Side-chain swaps in a minibinder against ThiamineS

The target was ThiamineS from Methanococcus: MDLTIKFFAKCREDFGEGLKISIDLNEVSVLELIEILEKDYNLQLKEDFENGRIIVSKDFEIVSSNDIINKNSEIGIYPPVSGG

The starting minibinder was: EVEVELSDEKNGISLKLIGNTVSLELAGFKFEVTLPDDGDGQYLVQASDVPGVDKEELIEKYRTPVTIENEKGKLKVTELKGRVYLLLEIKSRQ

The two are predicted to dock like this:
């Protein structure tokens, strides 16, 4: 399946605007995607994802580590902005 | 100048964007968020750790996600792992 990865805010400064990837699998979890991006694309995302410093969306839906990606999707990666 | 205004009175949501300041009301709690200058028209806001906001009330109210959209913007409010997030799209900035 083909995924479009987009980075927002500070993630754009750290990782670029985005990339398109092809995964030779029918489905992956969000955590597995993060691991693929870190291992195969050298994007150091896993620690920030596990600690909540970045959040992931799939087609404008906020997703967590165990959620499944099983079709061509747009993946957004963001640092949260806090109020106050 | 108001760039985006989104509301859902039934779900207790009001959002107004002027410049990079978002004025929010969620479940009767009012606060402001400053968006980063380098945003690409999509932003993720964490609403439940803001001073003066009752975290547990927000979690309970938005456990079922709420989506609001008009021609200027799109907002999704949802709970994830004990925190309430807003995913905000500002169409004029894309």

All structures and changes in binding described here came from computation, not from measurement.

In trial 1, with Q46T present, the binder's hold on the target was predicted to stay about the same. Q46, on binder strand 5, made a backbone hydrogen bond with target V81. Threonine kept it and added packing against target P80 and S82, to no clear benefit. The starting sequence remained the working design.

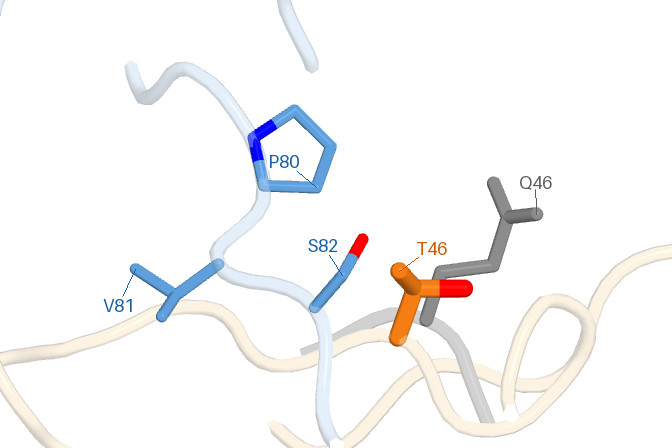
Q46T beside target P80, V81 and S82, with the old side chain in gray, the new one in orange and target residues in blue. Dashes in these pictures mark polar contacts in a single prediction; the text counts only contacts that most of the models share.

In trial 2, L87Y greatly weakened predicted binding and was dropped. L87, on strand 8, lay against target F60, I62 and Y78. The variant could not be placed reliably on the target, perhaps because a larger ring with a polar tip did not fit among these hydrophobic side chains.

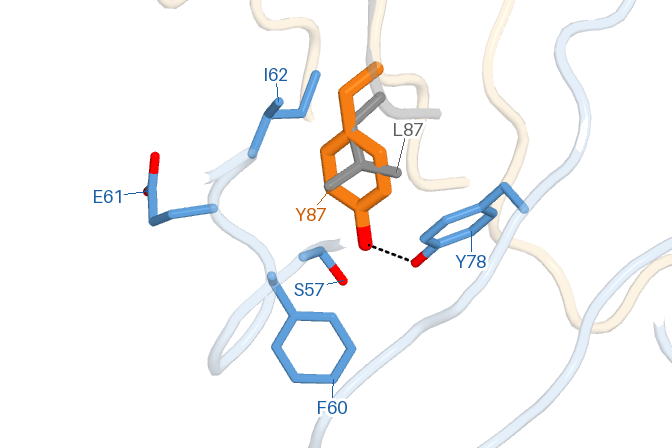
L87Y with target F60, I62 and Y78.

According to the model, D38N and L44R in trial 3 likely diminished binding severely, and neither was kept. Loop residue D38 had only grazed target A9, whereas L44 on strand 5 nestled among target I55, I62, Y78 and P80. No dependable complex emerged. A charge in that nonpolar patch seemed the likelier cause, though the swaps were not separated.

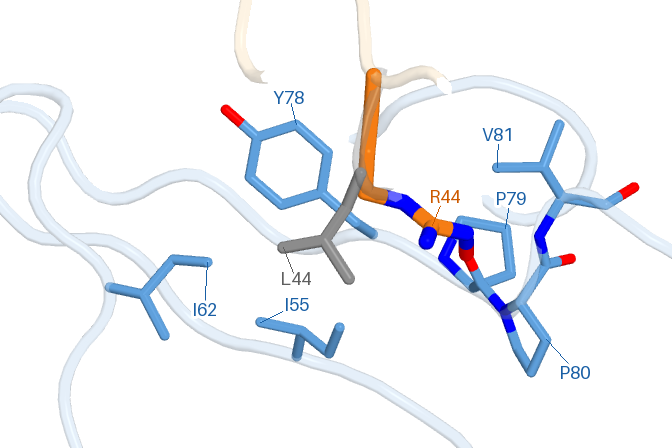
L44R with target I55, I62, Y78 and P80.

Introducing V33I in trial 4 left predicted affinity about unchanged, so valine stayed. On strand 4, V33 rested against target V81 and G83. Isoleucine only brushed that loop, and binder E32 lost its backbone hydrogen bond to target G84, suggesting that this edge of the interface tolerated some loosening.

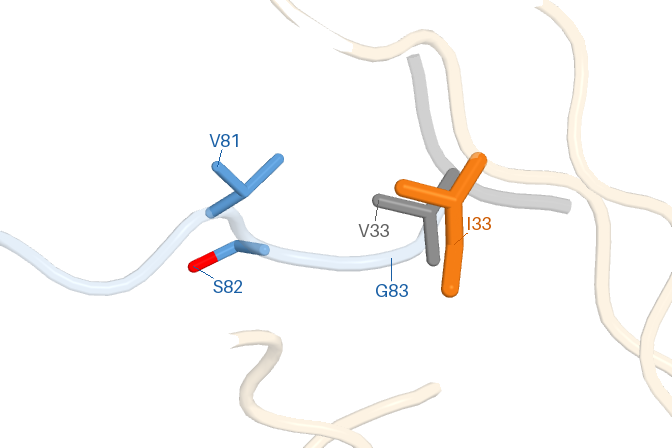
V33I with target V81, S82 and G83.

With L80S in trial 5, the binder's grip was expected to hold steady, and the swap was not adopted. L80, on strand 7, only skimmed target I62, V63 and S64, so there was probably little packing to lose. Serine retained a faint contact with I62.

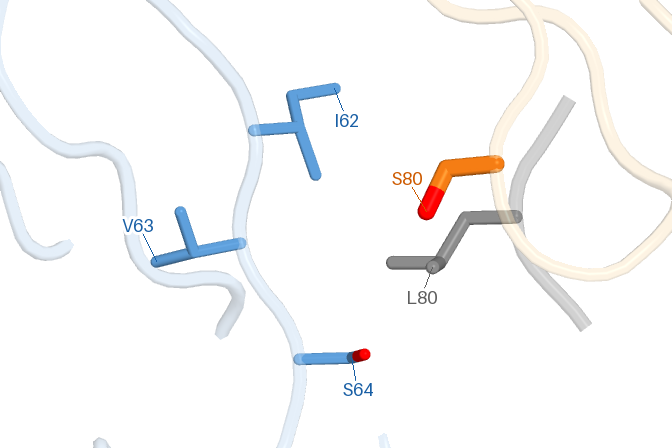
L80S with target I62, V63 and S64.

In trial 6, L44Y sharply weakened modelled binding and was discarded. The leucine's packing against target I55, I62, Y78 and P80 gave way to a complex too uncertain to interpret. Tyrosine, like arginine earlier, was probably too large and too polar for the site.

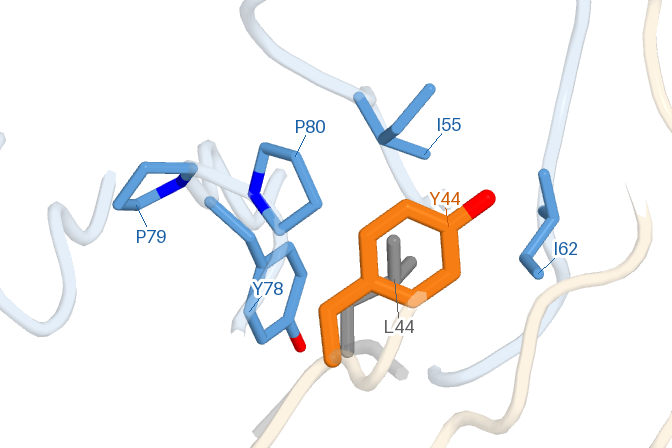
L44Y with target I55, I62, Y78 and P80.

From what the model said, Q42E and E89K in trial 7 likely had no net effect, and neither was carried forward. Position 42, on strand 5, still touched target F8 and hydrogen-bonded to target Y78, although its new negative charge lay near target E74. Position 89, on strand 8, leaned on target F60 with either charge.

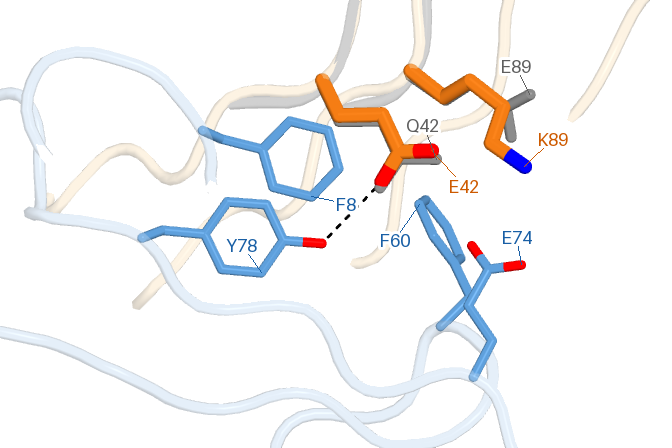
Q42E and E89K with target F8, F60, E74 and Y78.

Introducing P36W in trial 8 decreased predicted affinity, so proline stayed. At this loop position, tryptophan kept the contact with target V81 and reached target A9. However, binder V33 came away from V81 and binder D40 lost its salt bridge to target R12, as if the bulky ring had displaced its neighbours.

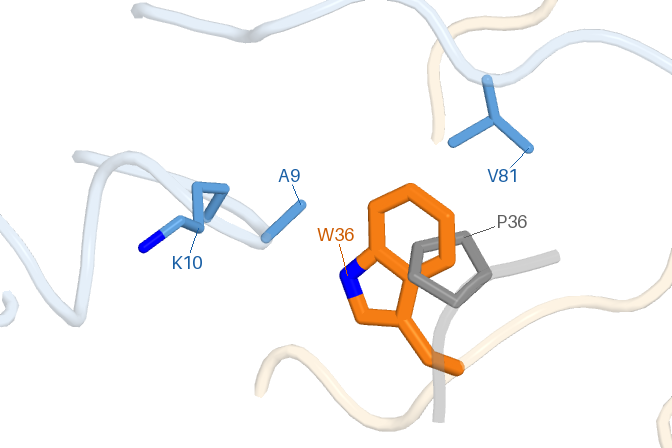
P36W with target A9, K10 and V81.

With Q46L and K76R in trial 9, the binder's hold was predicted to loosen, and both were dropped. L46 preserved the backbone bond to target V81. On strand 7, arginine traded the lysine's salt bridge with target E61 for packing against target F60 and a hydrogen bond to its backbone. Binder D40 also lost its bridge to target R12. Neither swap could be blamed alone.

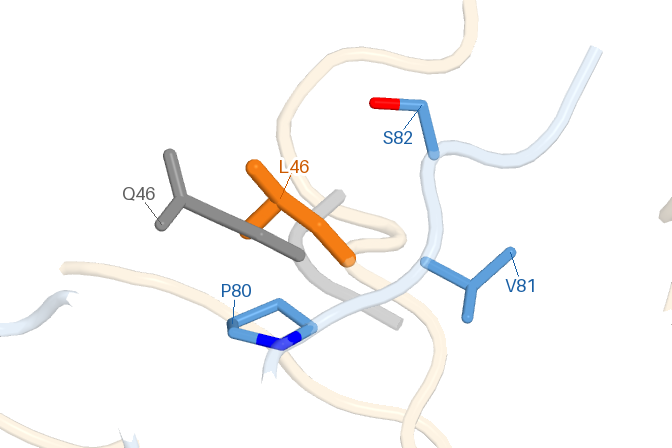
Q46L with target P80, V81 and S82.

In trial 10, E89F left computed binding essentially unchanged and was not kept. Phenylalanine lay against target F60, as glutamate and lysine had, so this position appeared fairly indifferent to side-chain chemistry.

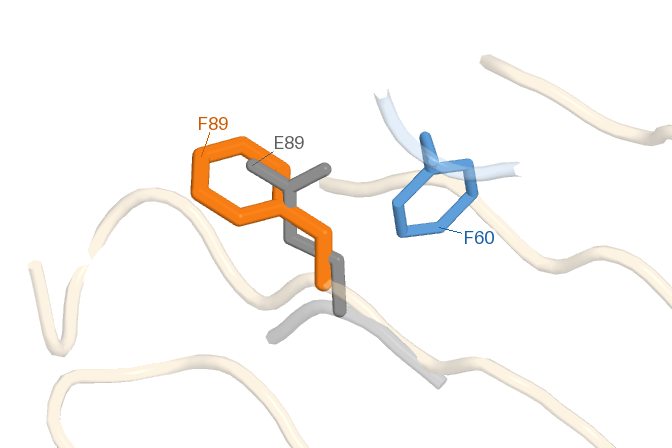
E89F with target F60.

By the model's account, E32S in trial 11 likely made no difference, and glutamate stayed. This strand 4 residue bonded to target G84 through its backbone, which serine did as well.

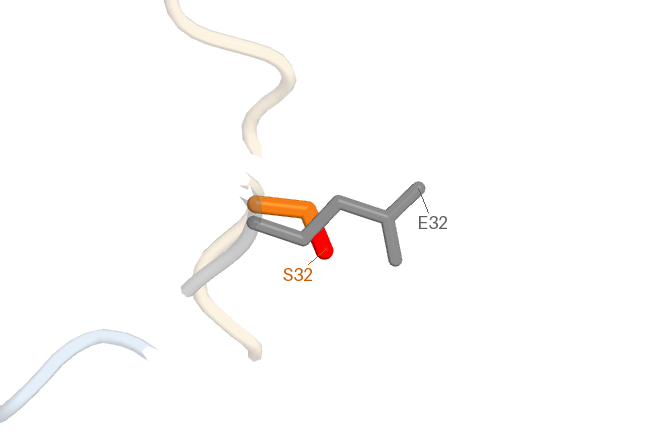
E32S, with no target residue near enough to be drawn.

Introducing T78V in trial 12 lowered predicted affinity, so threonine was retained. Both side chains met target I62 from strand 7, and the local contacts did not explain the result. Elsewhere, the salt bridge from binder D40 to target R12 disappeared again.

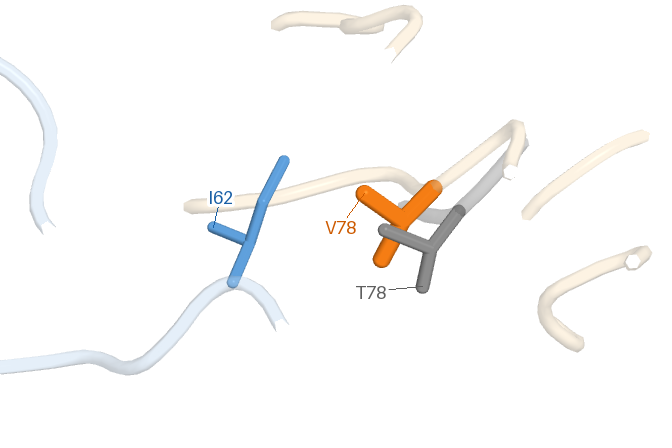
T78V with target I62.

With L87S in trial 13, the binder's hold was expected to loosen drastically, and leucine stayed. Serine offered little to replace the packing against target F60, I62 and Y78, and no trustworthy bound structure was found. Together with L87Y, this pointed to a need for a medium-sized hydrophobic side chain.

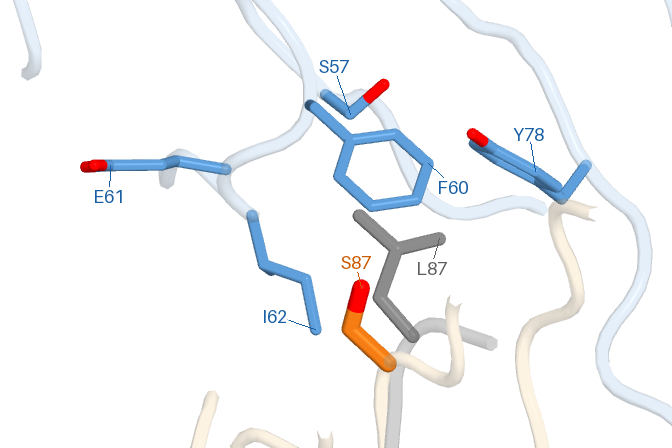
L87S with target F60, I62 and Y78.

In trial 14, Y85A weakened predicted binding and was set aside. Y85, on strand 8, covered target I55 and I62, while alanine scarcely reached I62. The lost hydrophobic cover probably mattered, although binder D40 also lost its contact with target F8 and its bridge to target R12.

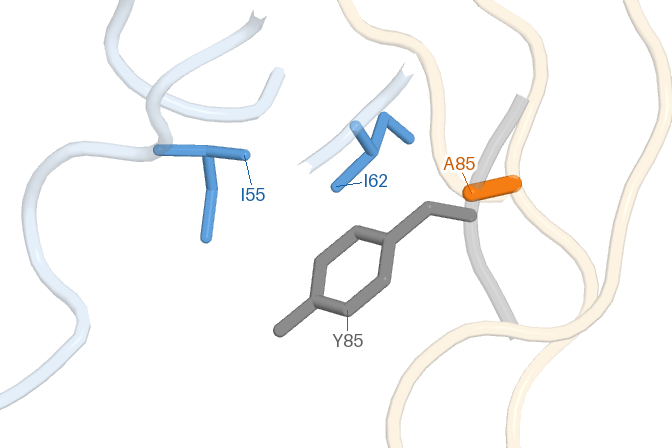
Y85A with target I55 and I62.

The model indicated that K74W in trial 15 likely diminished binding by a wide margin, so it was rejected. K74 lay against target F60 from strand 7, but the variant had no convincing placement. A broad, rigid ring may not have fitted where the flexible lysine did.

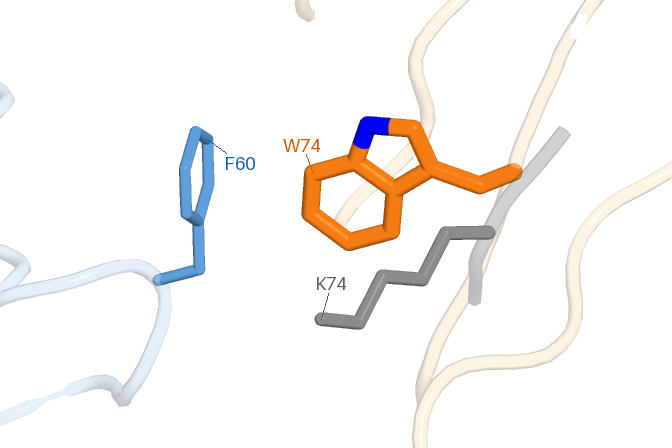
K74W with target F60.

Introducing V45I and K76L in trial 16 increased predicted affinity, and both entered the working design. Position 45, on strand 5, only grazed target V81 before and after. L76 gave up the salt bridge to target E61 but spread across target F60, E61 and I62, while binder L87 lost contact with I62. Binder D40 gained a hydrogen bond to the backbone of target A9. Broader nonpolar packing at 76 was a plausible cause, but neither swap was tried alone.

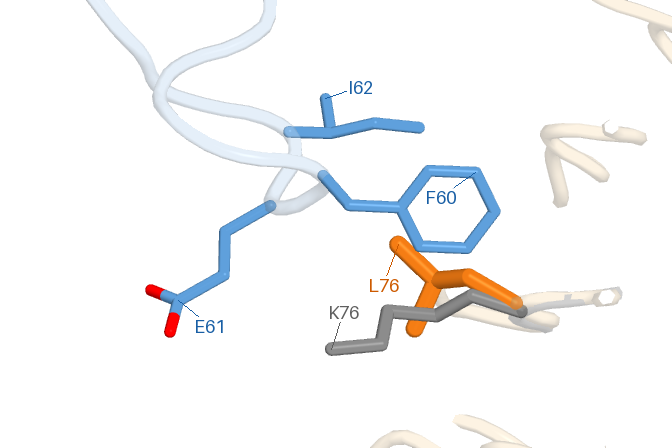
K76L with target F60, E61 and I62.

With G41D added in trial 17, the binder's hold was predicted to tighten, and the swap joined the working design. The loop glycine had no consistent target contact. Aspartate lightly touched target F8, and neighbouring binder Q42 gained packing against target Y78. So little direct contact suggested an indirect effect, perhaps a steadier loop.

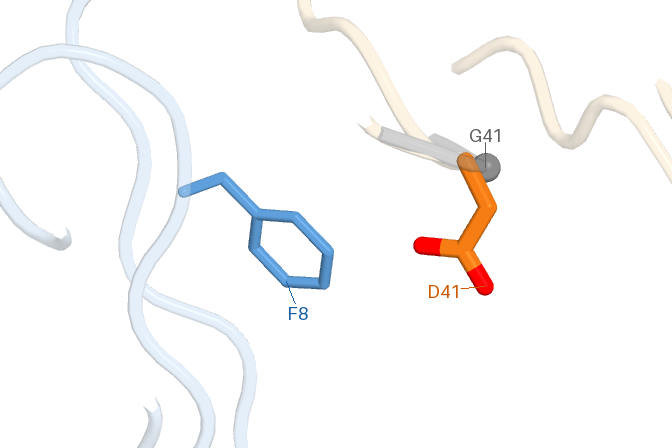
G41D with target F8.

In trial 18, Y85L strengthened modelled binding and was carried forward. Leucine kept the tyrosine's contacts with target I55 and I62, and binder R83 gained a hydrogen bond to the backbone of target G52. Given the loss with alanine, the site seemed to need enough hydrophobic bulk to reach both isoleucines, but no aromatic ring.

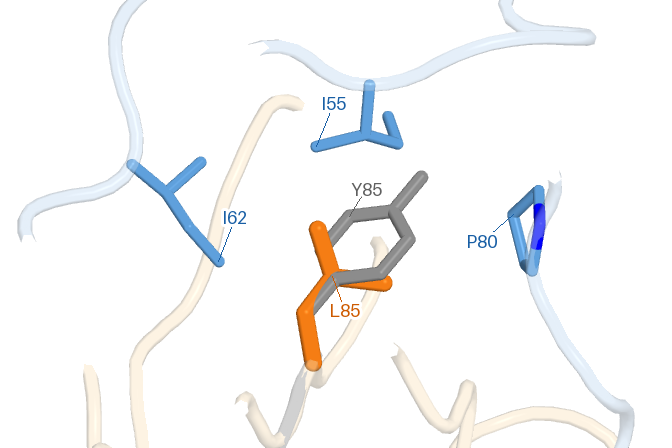
Y85L with target I55, I62 and P80.

Going by the model, P36I and Q42F in trial 19 likely left binding much as it was, and the working design stood. I36 lost the proline's contact with target V81, which binder V33 picked up. F42 still met target F8 and exchanged the hydrogen bond to target Y78 for packing against target F60. Gains and losses may have cancelled.

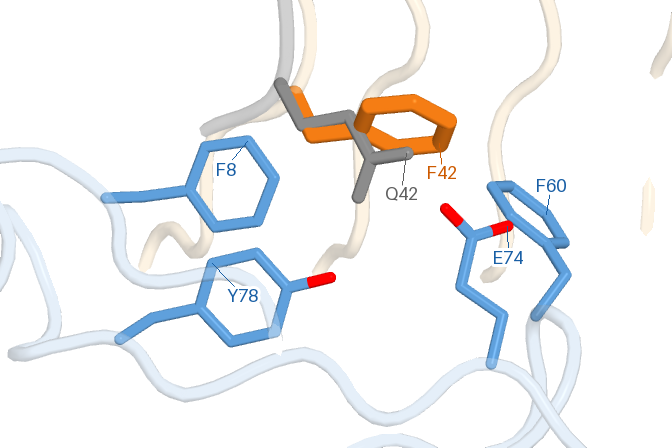
Q42F with target F8, F60, E74 and Y78.

The best design overall carried G41D, V45I, K76L and Y85L, and was predicted to bind far better than the start, with a confidently modelled interface: EVEVELSDEKNGISLKLIGNTVSLELAGFKFEVTLPDDGDDQYLIQASDVPGVDKEELIEKYRTPVTIENEKGKLLVTELKGRVLLLLEIKSRQ

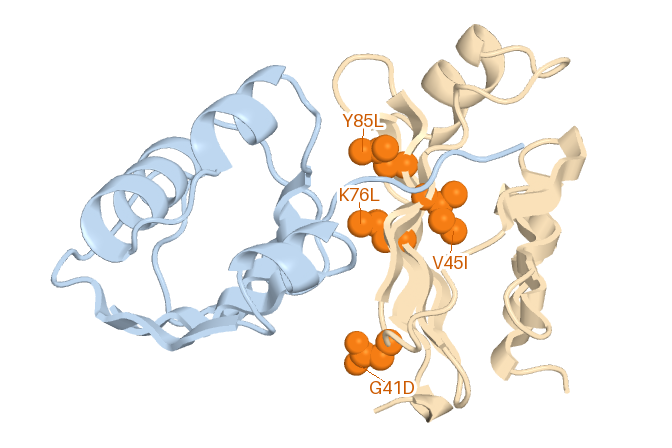
The final complex, with the target in pale blue, the binder in pale orange and the side chains that differ from the start as orange spheres.

Overall, the predictions favored medium-sized aliphatic side chains over the target's hydrophobic patch of I55, F60, I62, Y78 and P80. Leucine suited binder positions 44, 85 and 87, and also 76 when paired with V45I. Beside them, lysine was preferred to tryptophan at 74, and threonine to valine at 78. Around this core, the favored design used the backbone of binder residues 44 and 46 to hydrogen-bond with the target's V81 to G83 stretch, kept binder D40 paired with target R12, and had aspartate in place of glycine at 41.

Binder positions 32, 33, 80 and 89 tolerated the swaps tried. The predictions disfavored large or polar replacements at 44 and 87, very small side chains at 85 and 87, and tryptophan at 36 or 74. They also suggested protecting the salt bridge to target R12, which was missing from several variants with weaker computed binding.